The surface that the binder covered was largely helical, a patch of aromatic and aliphatic side chains bordered by charged residues, with strands and loops completing it. It belonged to our target, a DUF596 domain-containing protein from Gammaproteobacteria.

The target's sequence was: MHPAEFSFADRREIFFWALTRLLKEGRIKLAKHGKFLEGSVDEQVERFRQAFPKTEEEMEDGIWFFDESCPGGAVWVLEDGSLEWT

The binder, an 89-residue minibinder with four helices, started as: NLRKVFKKFLKVKKELNKPGGKKNKKIRKEYKKVKKELMDELEKKYPEYKNSIEIVKVYLGGSADGYKPDKAEERVEIIIEIIKEYLNQ

In silico complex, binder last:
């Protein structure tokens, strides 16, 4: 599959799929300002859908993930199941 | 190597996440430079996934709050496999 055949909208759907899988499998949690996001996995992913930029230019090579409009950042679950809090 | 570039990438992500970091032109420029280095190294290690990496490279890395894990390669492998699974549907 050639990369140029994927629209930005298509690539957004890939992101939401991967985000949902990582969250449902317990590999990550989402947090912002040192607090975990509330709600179910589907509710958290929906907040990402609503906030996600409409153009690739607005993503700025991924810098958008650090913008205040981004709902949260990934916190990986440690081997012993512990989580790092800010 | 890939591990060294990952360490650089995690450091620049930490700088972006600090107050004022997102507005700092020097930090933003460094992020883009190191991210390109990271994507290049990933494609070298996983040449069979080059197209998948190119499709989603803007999303790889994401923001990082809290813990910076030492197993960056393992986590990229997890993400690549999830993306591959999606593309095979």
């Amino acid at each position: 599959m050639h990369p140029a055949e994927f629209s930005f909208a298509d690539r957004r759907e890939i992101f939401f799929w991967a985000l949902t899988r990582l969250l449902k499998e317990g590999r990550i949690k989402l947090a912002k300002h040192g607090k975990f996001l509330e709600g179910s996995v589907d509710e958290q992913v929906e907040r990402f859908r609503q906030a996600f930029p409409k153009t690739e230019e607005e993503m700025e090579d991924g810098i958008w993930f650090f913008d205040e409009s981004c709902p949260g950042g990934a916190v990986w679950v440690l081997e012993d199941g512990s989580l790092e809090w800010t | 190597n890939l591990r060294k570039v990952f360490k650089k990438f995690l450091k620049v992500k930490k700088e972006l996440n600090k107050p004022g970091g997102k507005k700092n032109k020097k930090i933003r420029k460094e992020y883009k430079k190191v991210k390109k280095e990271l994507m290049d190294e990933l494609e070298k290690k996983y040449p069979e996934y080059k197209n998948s990496i190119e499709i989603v490279k803007v999303y790889l890395g994401g923001s990082a709050d809290g813990y910076k894990p030492d197993k960056a390669e393992e986590r990229v492998e997890i993400i690549i496999e999830i993306i591959k699974e999606y593309l095979n549907q």

All the structures and outcomes here were computed, by modelling each complex and assessing its interface, and none was measured. Each candidate was made from the best design up to that point, which I call the parent.

With K22F, Y59F and S63P, predicted binding came out about equal to the parent's, so none was kept. The binder's loop residue 22 added the target's I63 and D67 to its contact with F66. On helix 3, Y59 had lain against the target's F15 and F65, whereas F59 met F15, A18, L19, L22 and I28 and hydrogen-bonded through its backbone to W76. Loop residue P63 only grazed the target's T86. The wider contacts brought no net benefit.

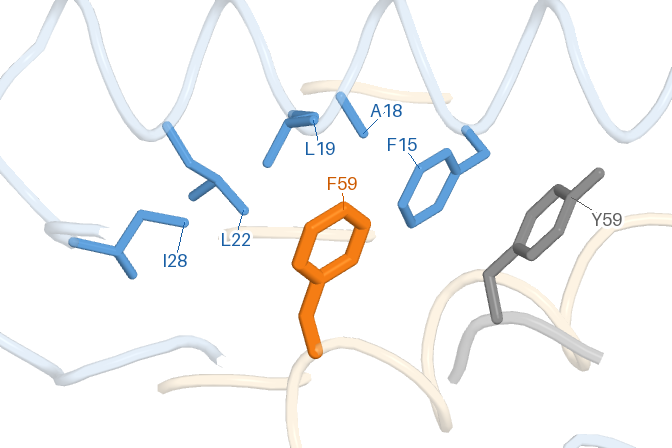
Y59F near the target's F15, A18, L19, L22 and I28, with the old binder laid onto the new pose, the old side chain gray, the new one orange and target residues blue. In every panel, a dashed line is a polar contact in that particular model; a bond that most other predictions lack is treated as absent in the text.

Swapping in K22L, V56W and D65F gave a design expected to bind much like the parent, which stayed. Leucine preserved the contact with the target's F66. On helix 3, W56 lost valine's contact with the target's I14, but the binder's I55 picked it up, perhaps compensating. Loop position 65 had no lasting partner before or after.

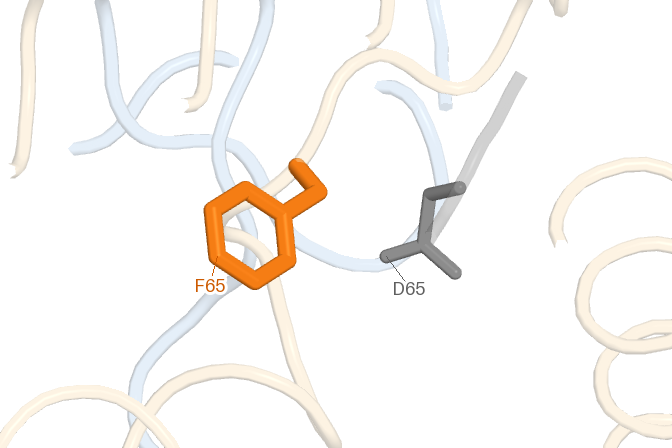
D65F, with the old binder laid onto the new pose and no target residue close enough to draw.

The prediction for Y59L, R75Y and L87A was weaker binding, and they were dropped. L59 kept the target's F15 and traded F65 for L22. On helix 4, Y75 stayed against the target's W76 and hydrogen-bonded to E84, while the short A87 lost leucine's contact with F6. The whole pose shifted too, making blame hard to assign.

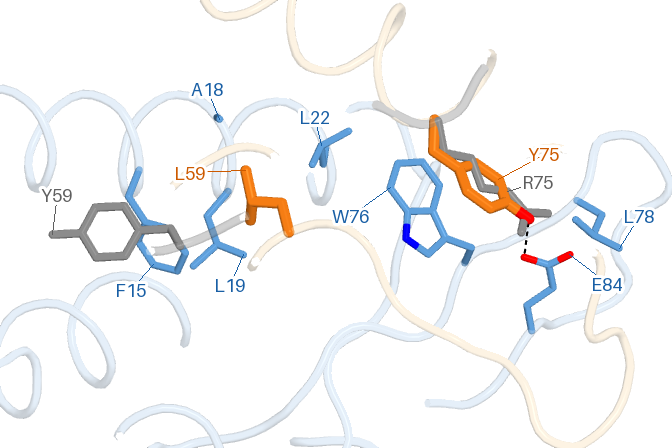
Y59L and R75Y near the target's F15, L22, W76 and E84, with the old binder laid onto the new pose.

With K22I, K71S and I80L, computed binding came out stronger, and this candidate became the parent. I22 rested on the target's F66 as lysine had, offering the ring a wholly nonpolar partner. Loop residue S71 gave up a salt bridge to the target's E79 and merely brushed E84, while position 80 on helix 4 stayed out of contact. These contacts did not readily explain the gain.

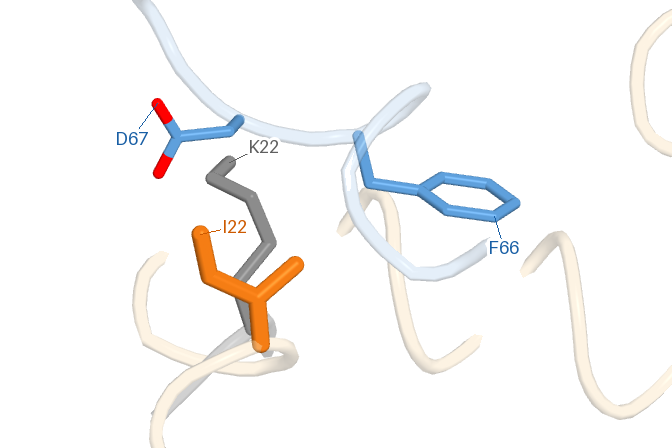
K22I beside the target's F66 and D67.

Swapping in I22V, S63V and R75K left modelled binding about the same, and the parent stood. V22 still touched the target's F66, and the previously unengaged position 63 reached F15. K75 did what arginine did in this parent, lying against the target's W76 and pairing with E84, as one might expect of another long, positive side chain.

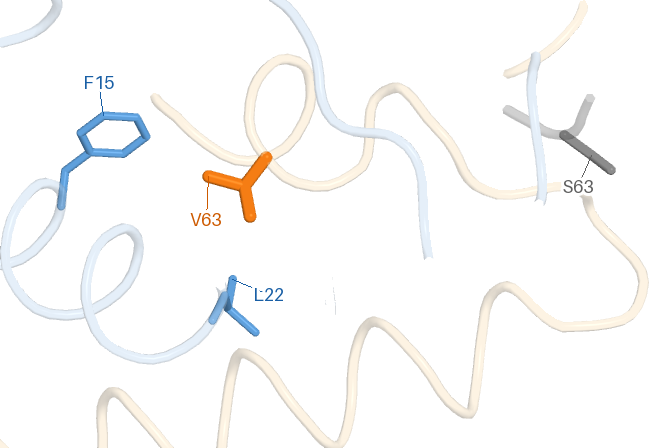
S63V near the target's F15 and L22, with the old binder laid onto the new pose.

R28F was predicted to weaken binding and was not kept. On helix 2, arginine had both touched the target's I63 and formed a salt bridge with E60. Phenylalanine managed only the former, and the binder's Y31 also lost the target's F66. Despite new contacts elsewhere, including a salt bridge from the binder's K35 to the target's D61, the charge at position 28 seemed to matter.

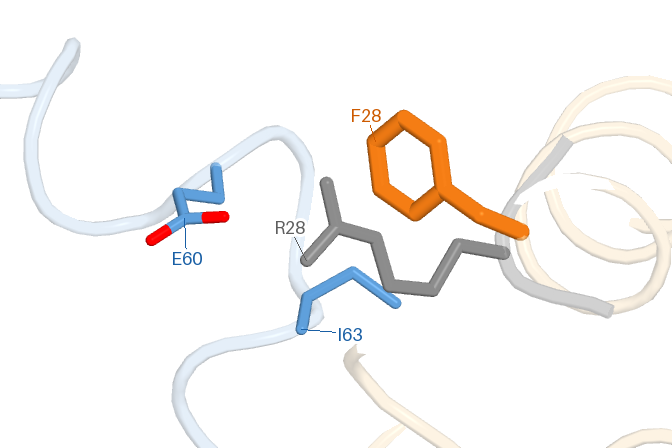
R28F beside the target's E60 and I63.

With L16K, I22L and I78A, predicted binding came out far weaker, and the parent remained. K16 on helix 1 and the binder's L22 both still met the target's F66, but lysine brought a charge to a greasy contact. On helix 4, A78 scarcely reached the target's R27, where isoleucine had rested. The binder's Y31 also lost its hydrogen bond to the backbone of the target's D61. Any of these could have contributed.

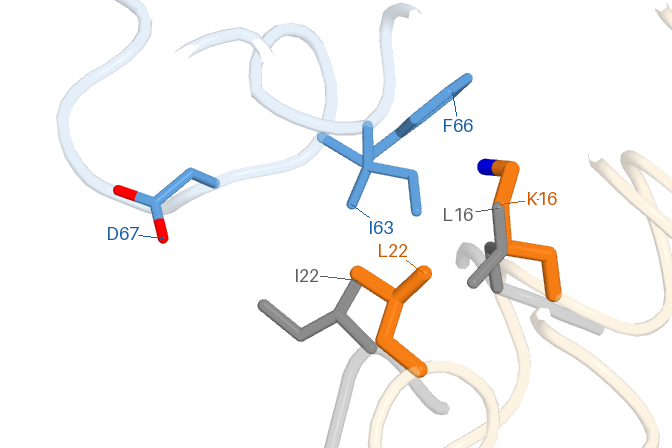
I22L and L16K near the target's I63, F66 and D67.

Swapping in K57P, E74K and R75K produced a stronger predicted binder, which became the parent. On helix 4, E74 had sat near the target's E79, negative against negative, and lysine turned that repulsion into a salt bridge. K75 retained the target's W76 and E84, and position 57 on helix 3 remained out of contact. Elsewhere, the binder's E54 paired with the target's R11, and its Y59 reached the target's L19 and L22. The charge reversal was a plausible cause, though it was never tested alone.

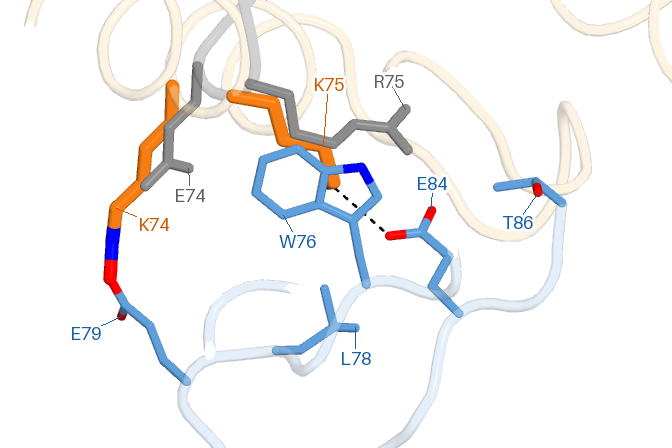
R75K and E74K near the target's W76, E79 and E84.

The prediction for N51P, I55V and E85S was little change in binding, so the parent stayed. Loop residue P51 kept the target's F6 but lost asparagine's hydrogen bond to the A4 backbone. V55, branched like isoleucine, held on to the target's I14 and F15. On helix 4, S85 exchanged a salt bridge with the target's R21 for hydrogen bonds to W17 and R21, possibly an even trade.

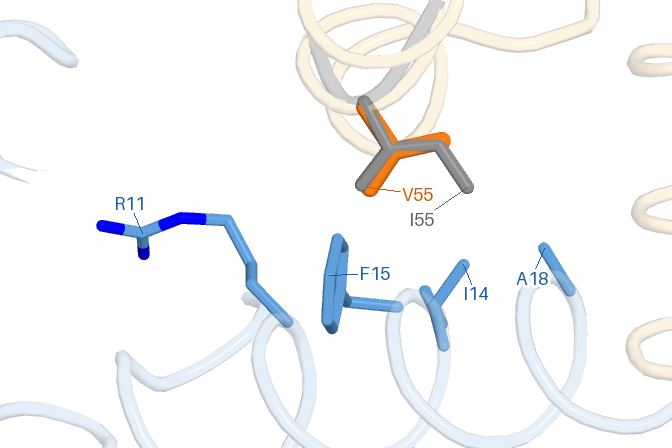
I55V among the target's R11, I14, F15 and A18.

With Y59F alone, modelled binding came out stronger, and the replacement was carried forward. Tyrosine had hydrogen-bonded to the target's backbone at F15 and L19. Phenylalanine gave that up but kept the same nonpolar neighbours, F15, A18, L19, L22 and I28, and the backbone hydrogen bond to W76. Perhaps burying the hydroxyl had cost more than its bonds repaid. The same replacement had brought no net gain in the first candidate, so its companions or its parent apparently mattered.

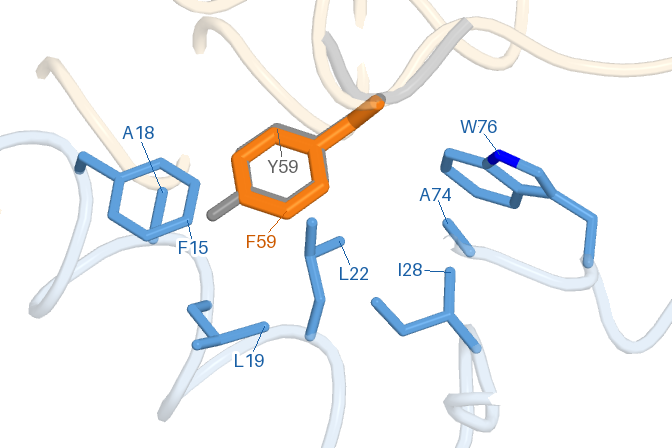
Y59F among the target's F15, A18, L19, L22, I28 and W76.

Swapping in K75Q gave a weaker predicted binder, which was set aside. Glutamine still lay against the target's W76 and even hydrogen-bonded to it, but the salt bridge to E84 was gone, and the binder's V58 lost the target's F15. Since arginine and lysine had both made that bridge, positive charge looked like the useful property here.

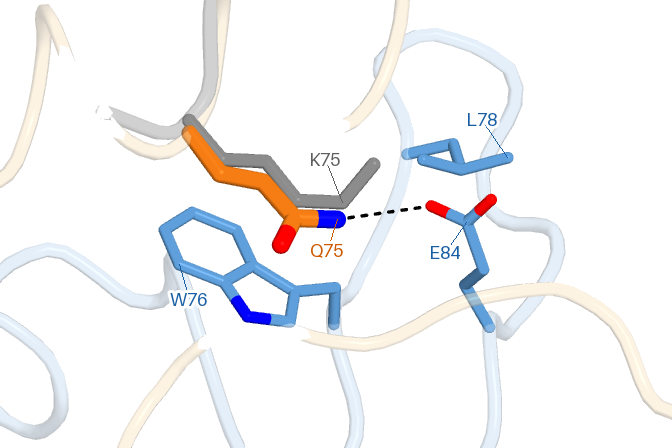
K75Q near the target's W76, L78 and E84.

I22L, V58M and K68I were predicted to weaken binding and went no further. In this parent, I22 touched the target's I63, F66 and D67, whereas leucine reached only F66. M58 on helix 3 kept valine's contacts with the target's F15 and F65, and loop position 68 had no regular partner either way. The narrower fit at position 22 may have contributed, although leucine had been tolerated there when it displaced lysine.

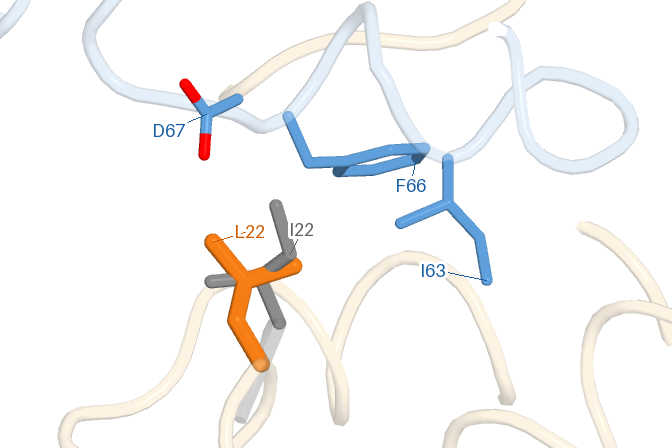
I22L beside the target's I63, F66 and D67.

With I55K, G62A and Y86F, computed binding came out far weaker, and all were discarded. K55 left the target's nonpolar I14 and F15 for R11, a neighbour of like charge. Loop residue A62 lost glycine's backbone hydrogen bond to the target's T86. On helix 4, F86 preserved tyrosine's contacts with the target's I14 and W17, which made the other two replacements the likelier causes.

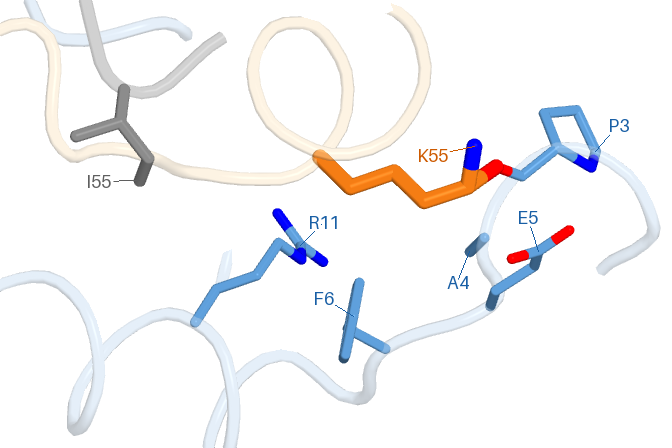
I55K near the target's P3, F6 and R11, with the old binder laid onto the new pose.

Swapping in G62K by itself gave weaker modelled binding, and the parent held. The backbone hydrogen bond moved from the target's T86 to E84, and the binder's F59 lost touch with the target's A18. Glycine permits backbone shapes that other residues resist, which could explain why neither alanine nor lysine kept the original bond.

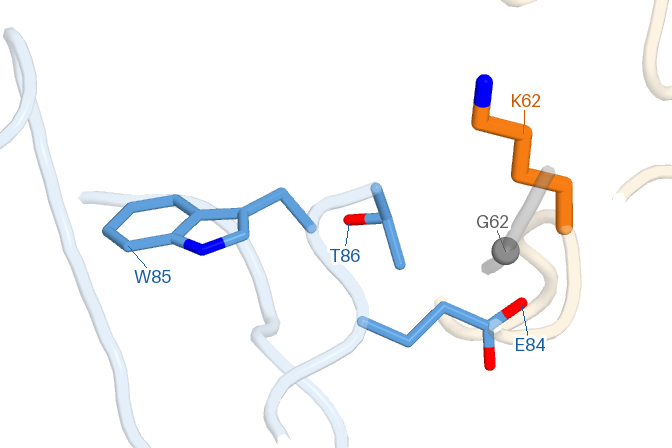
G62K near the target's E84, W85 and T86.

The prediction for I55L, G61F and I82A was far weaker binding, so they were left behind. L55, like lysine before it, abandoned the target's I14 and F15 for R11, suggesting that shape mattered as well as greasiness. Loop residue F61 only skimmed the target, as glycine had. On helix 4, A82 kept the target's W17, A18 and R21 but no longer reached L22. Lost nonpolar contact at either 55 or 82 could have been responsible.

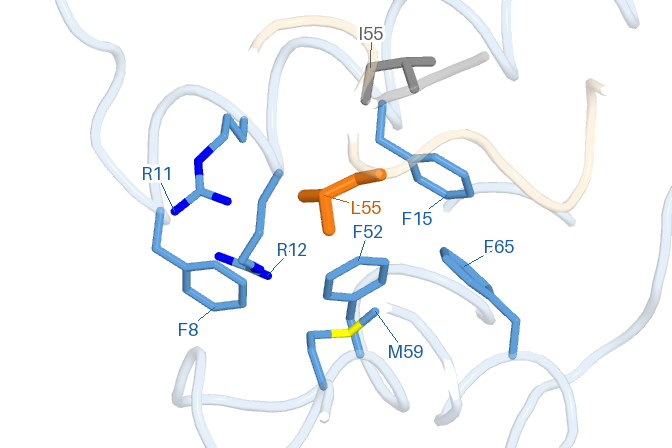
I55L near the target's F8, R11, F15 and F65.

With Y31H, E54V and I79M, predicted binding came out far weaker, and the parent was retained. On helix 2, the smaller H31 kept the target's I63 but traded F66 for D61. On helix 3, V54 could not continue glutamate's salt bridge with the target's R11. M79 on helix 4 added the target's L22 to its contact with W76. The binder's K32 also lost its bridge to the target's E60, so broken charge pairs may have outweighed the added contacts.

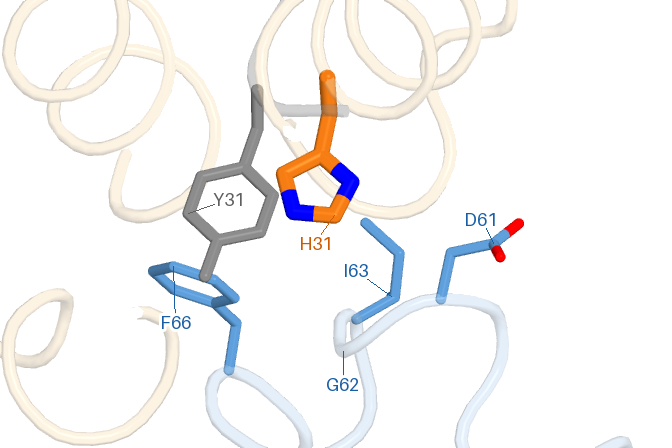
Y31H near the target's D61, G62, I63 and F66.

Swapping in I22V, D70W and I78D gave a design expected to bind more weakly, and it was not adopted. V22 kept only F66 on the target, although valine had been tolerated in an earlier parent. Loop residue W70 lost aspartate's contact with the target's L78. D78 formed a salt bridge with the target's R27 but gave up isoleucine's snug contact with R27 and W76. The new charge pair apparently did not cover the losses.

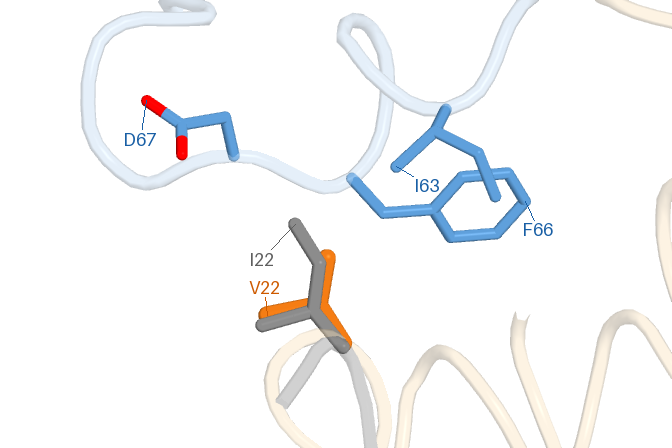
I22V beside the target's I63, F66 and D67.

F59L, I82L and E85I were predicted to weaken binding and were not kept. L59 retained the backbone bond to the target's W76, but of the pocket residues around phenylalanine it touched only F15. L82 reproduced isoleucine's contacts, while I85 lost the salt bridge to the target's R21. Since that bridge had been given up earlier without net cost, the underfilled pocket seemed the likelier explanation.

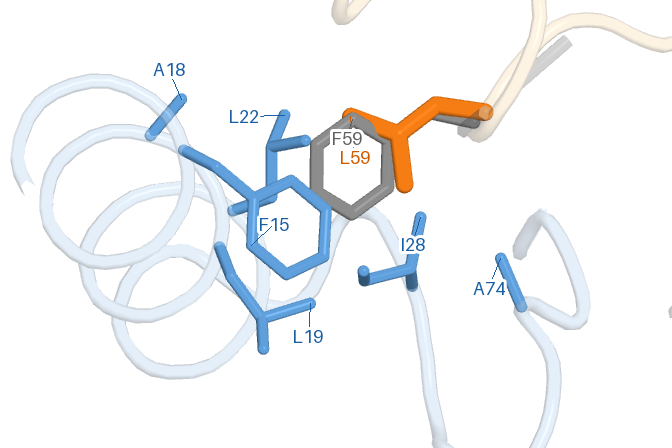
F59L among the target's F15, A18, L19, L22, I28 and A74.

The best design overall was therefore the candidate made by Y59F alone. It carried K22I, K57P, Y59F, K71S, E74K, R75K and I80L, had a confidently modelled interface, and was predicted to bind far better than the starting design.

Its sequence was: NLRKVFKKFLKVKKELNKPGGIKNKKIRKEYKKVKKELMDELEKKYPEYKNSIEIVPVFLGGSADGYKPDSAEKKVEIILEIIKEYLNQ

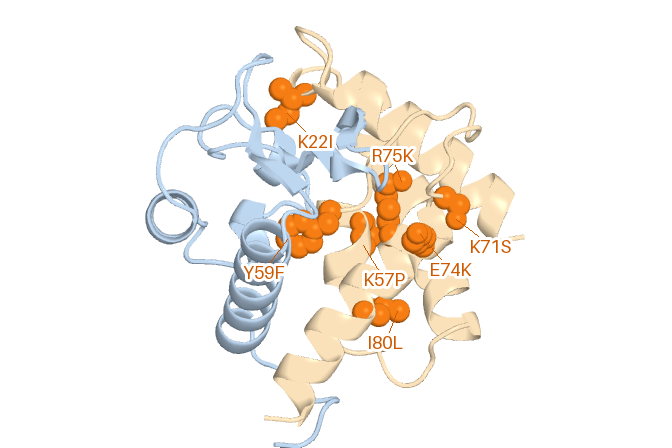
The whole final complex, with the target pale blue, the binder pale orange and side chains that differ from the start as orange spheres.

So what did this target want from a binder? At the centre, the predictions favored phenylalanine at binder position 59, in the pocket formed by the target's F15, A18, L19, L22 and I28. Around it they favored isoleucine or valine at 55 against the target's I14 and F15, and substantial nonpolar side chains at 78 and 82. Over the target's F66, the best arrangement used the binder's L16, I22 and Y31. These surrounding preferences came from grouped replacements and were less certain.

Among the charges, the predictions favored positive side chains at binder positions 28, 74 and 75, facing the target's E60, E79 and E84 respectively, and probably glutamate at 54, facing R11. They also favored glycine at 62, with its backbone bonded to the target's T86. The things to avoid, on this computed evidence, were removing the charge at 28 or 75, putting like charges together, adding a side chain at 62, and placing a charged or much smaller residue where a nonpolar one had fitted.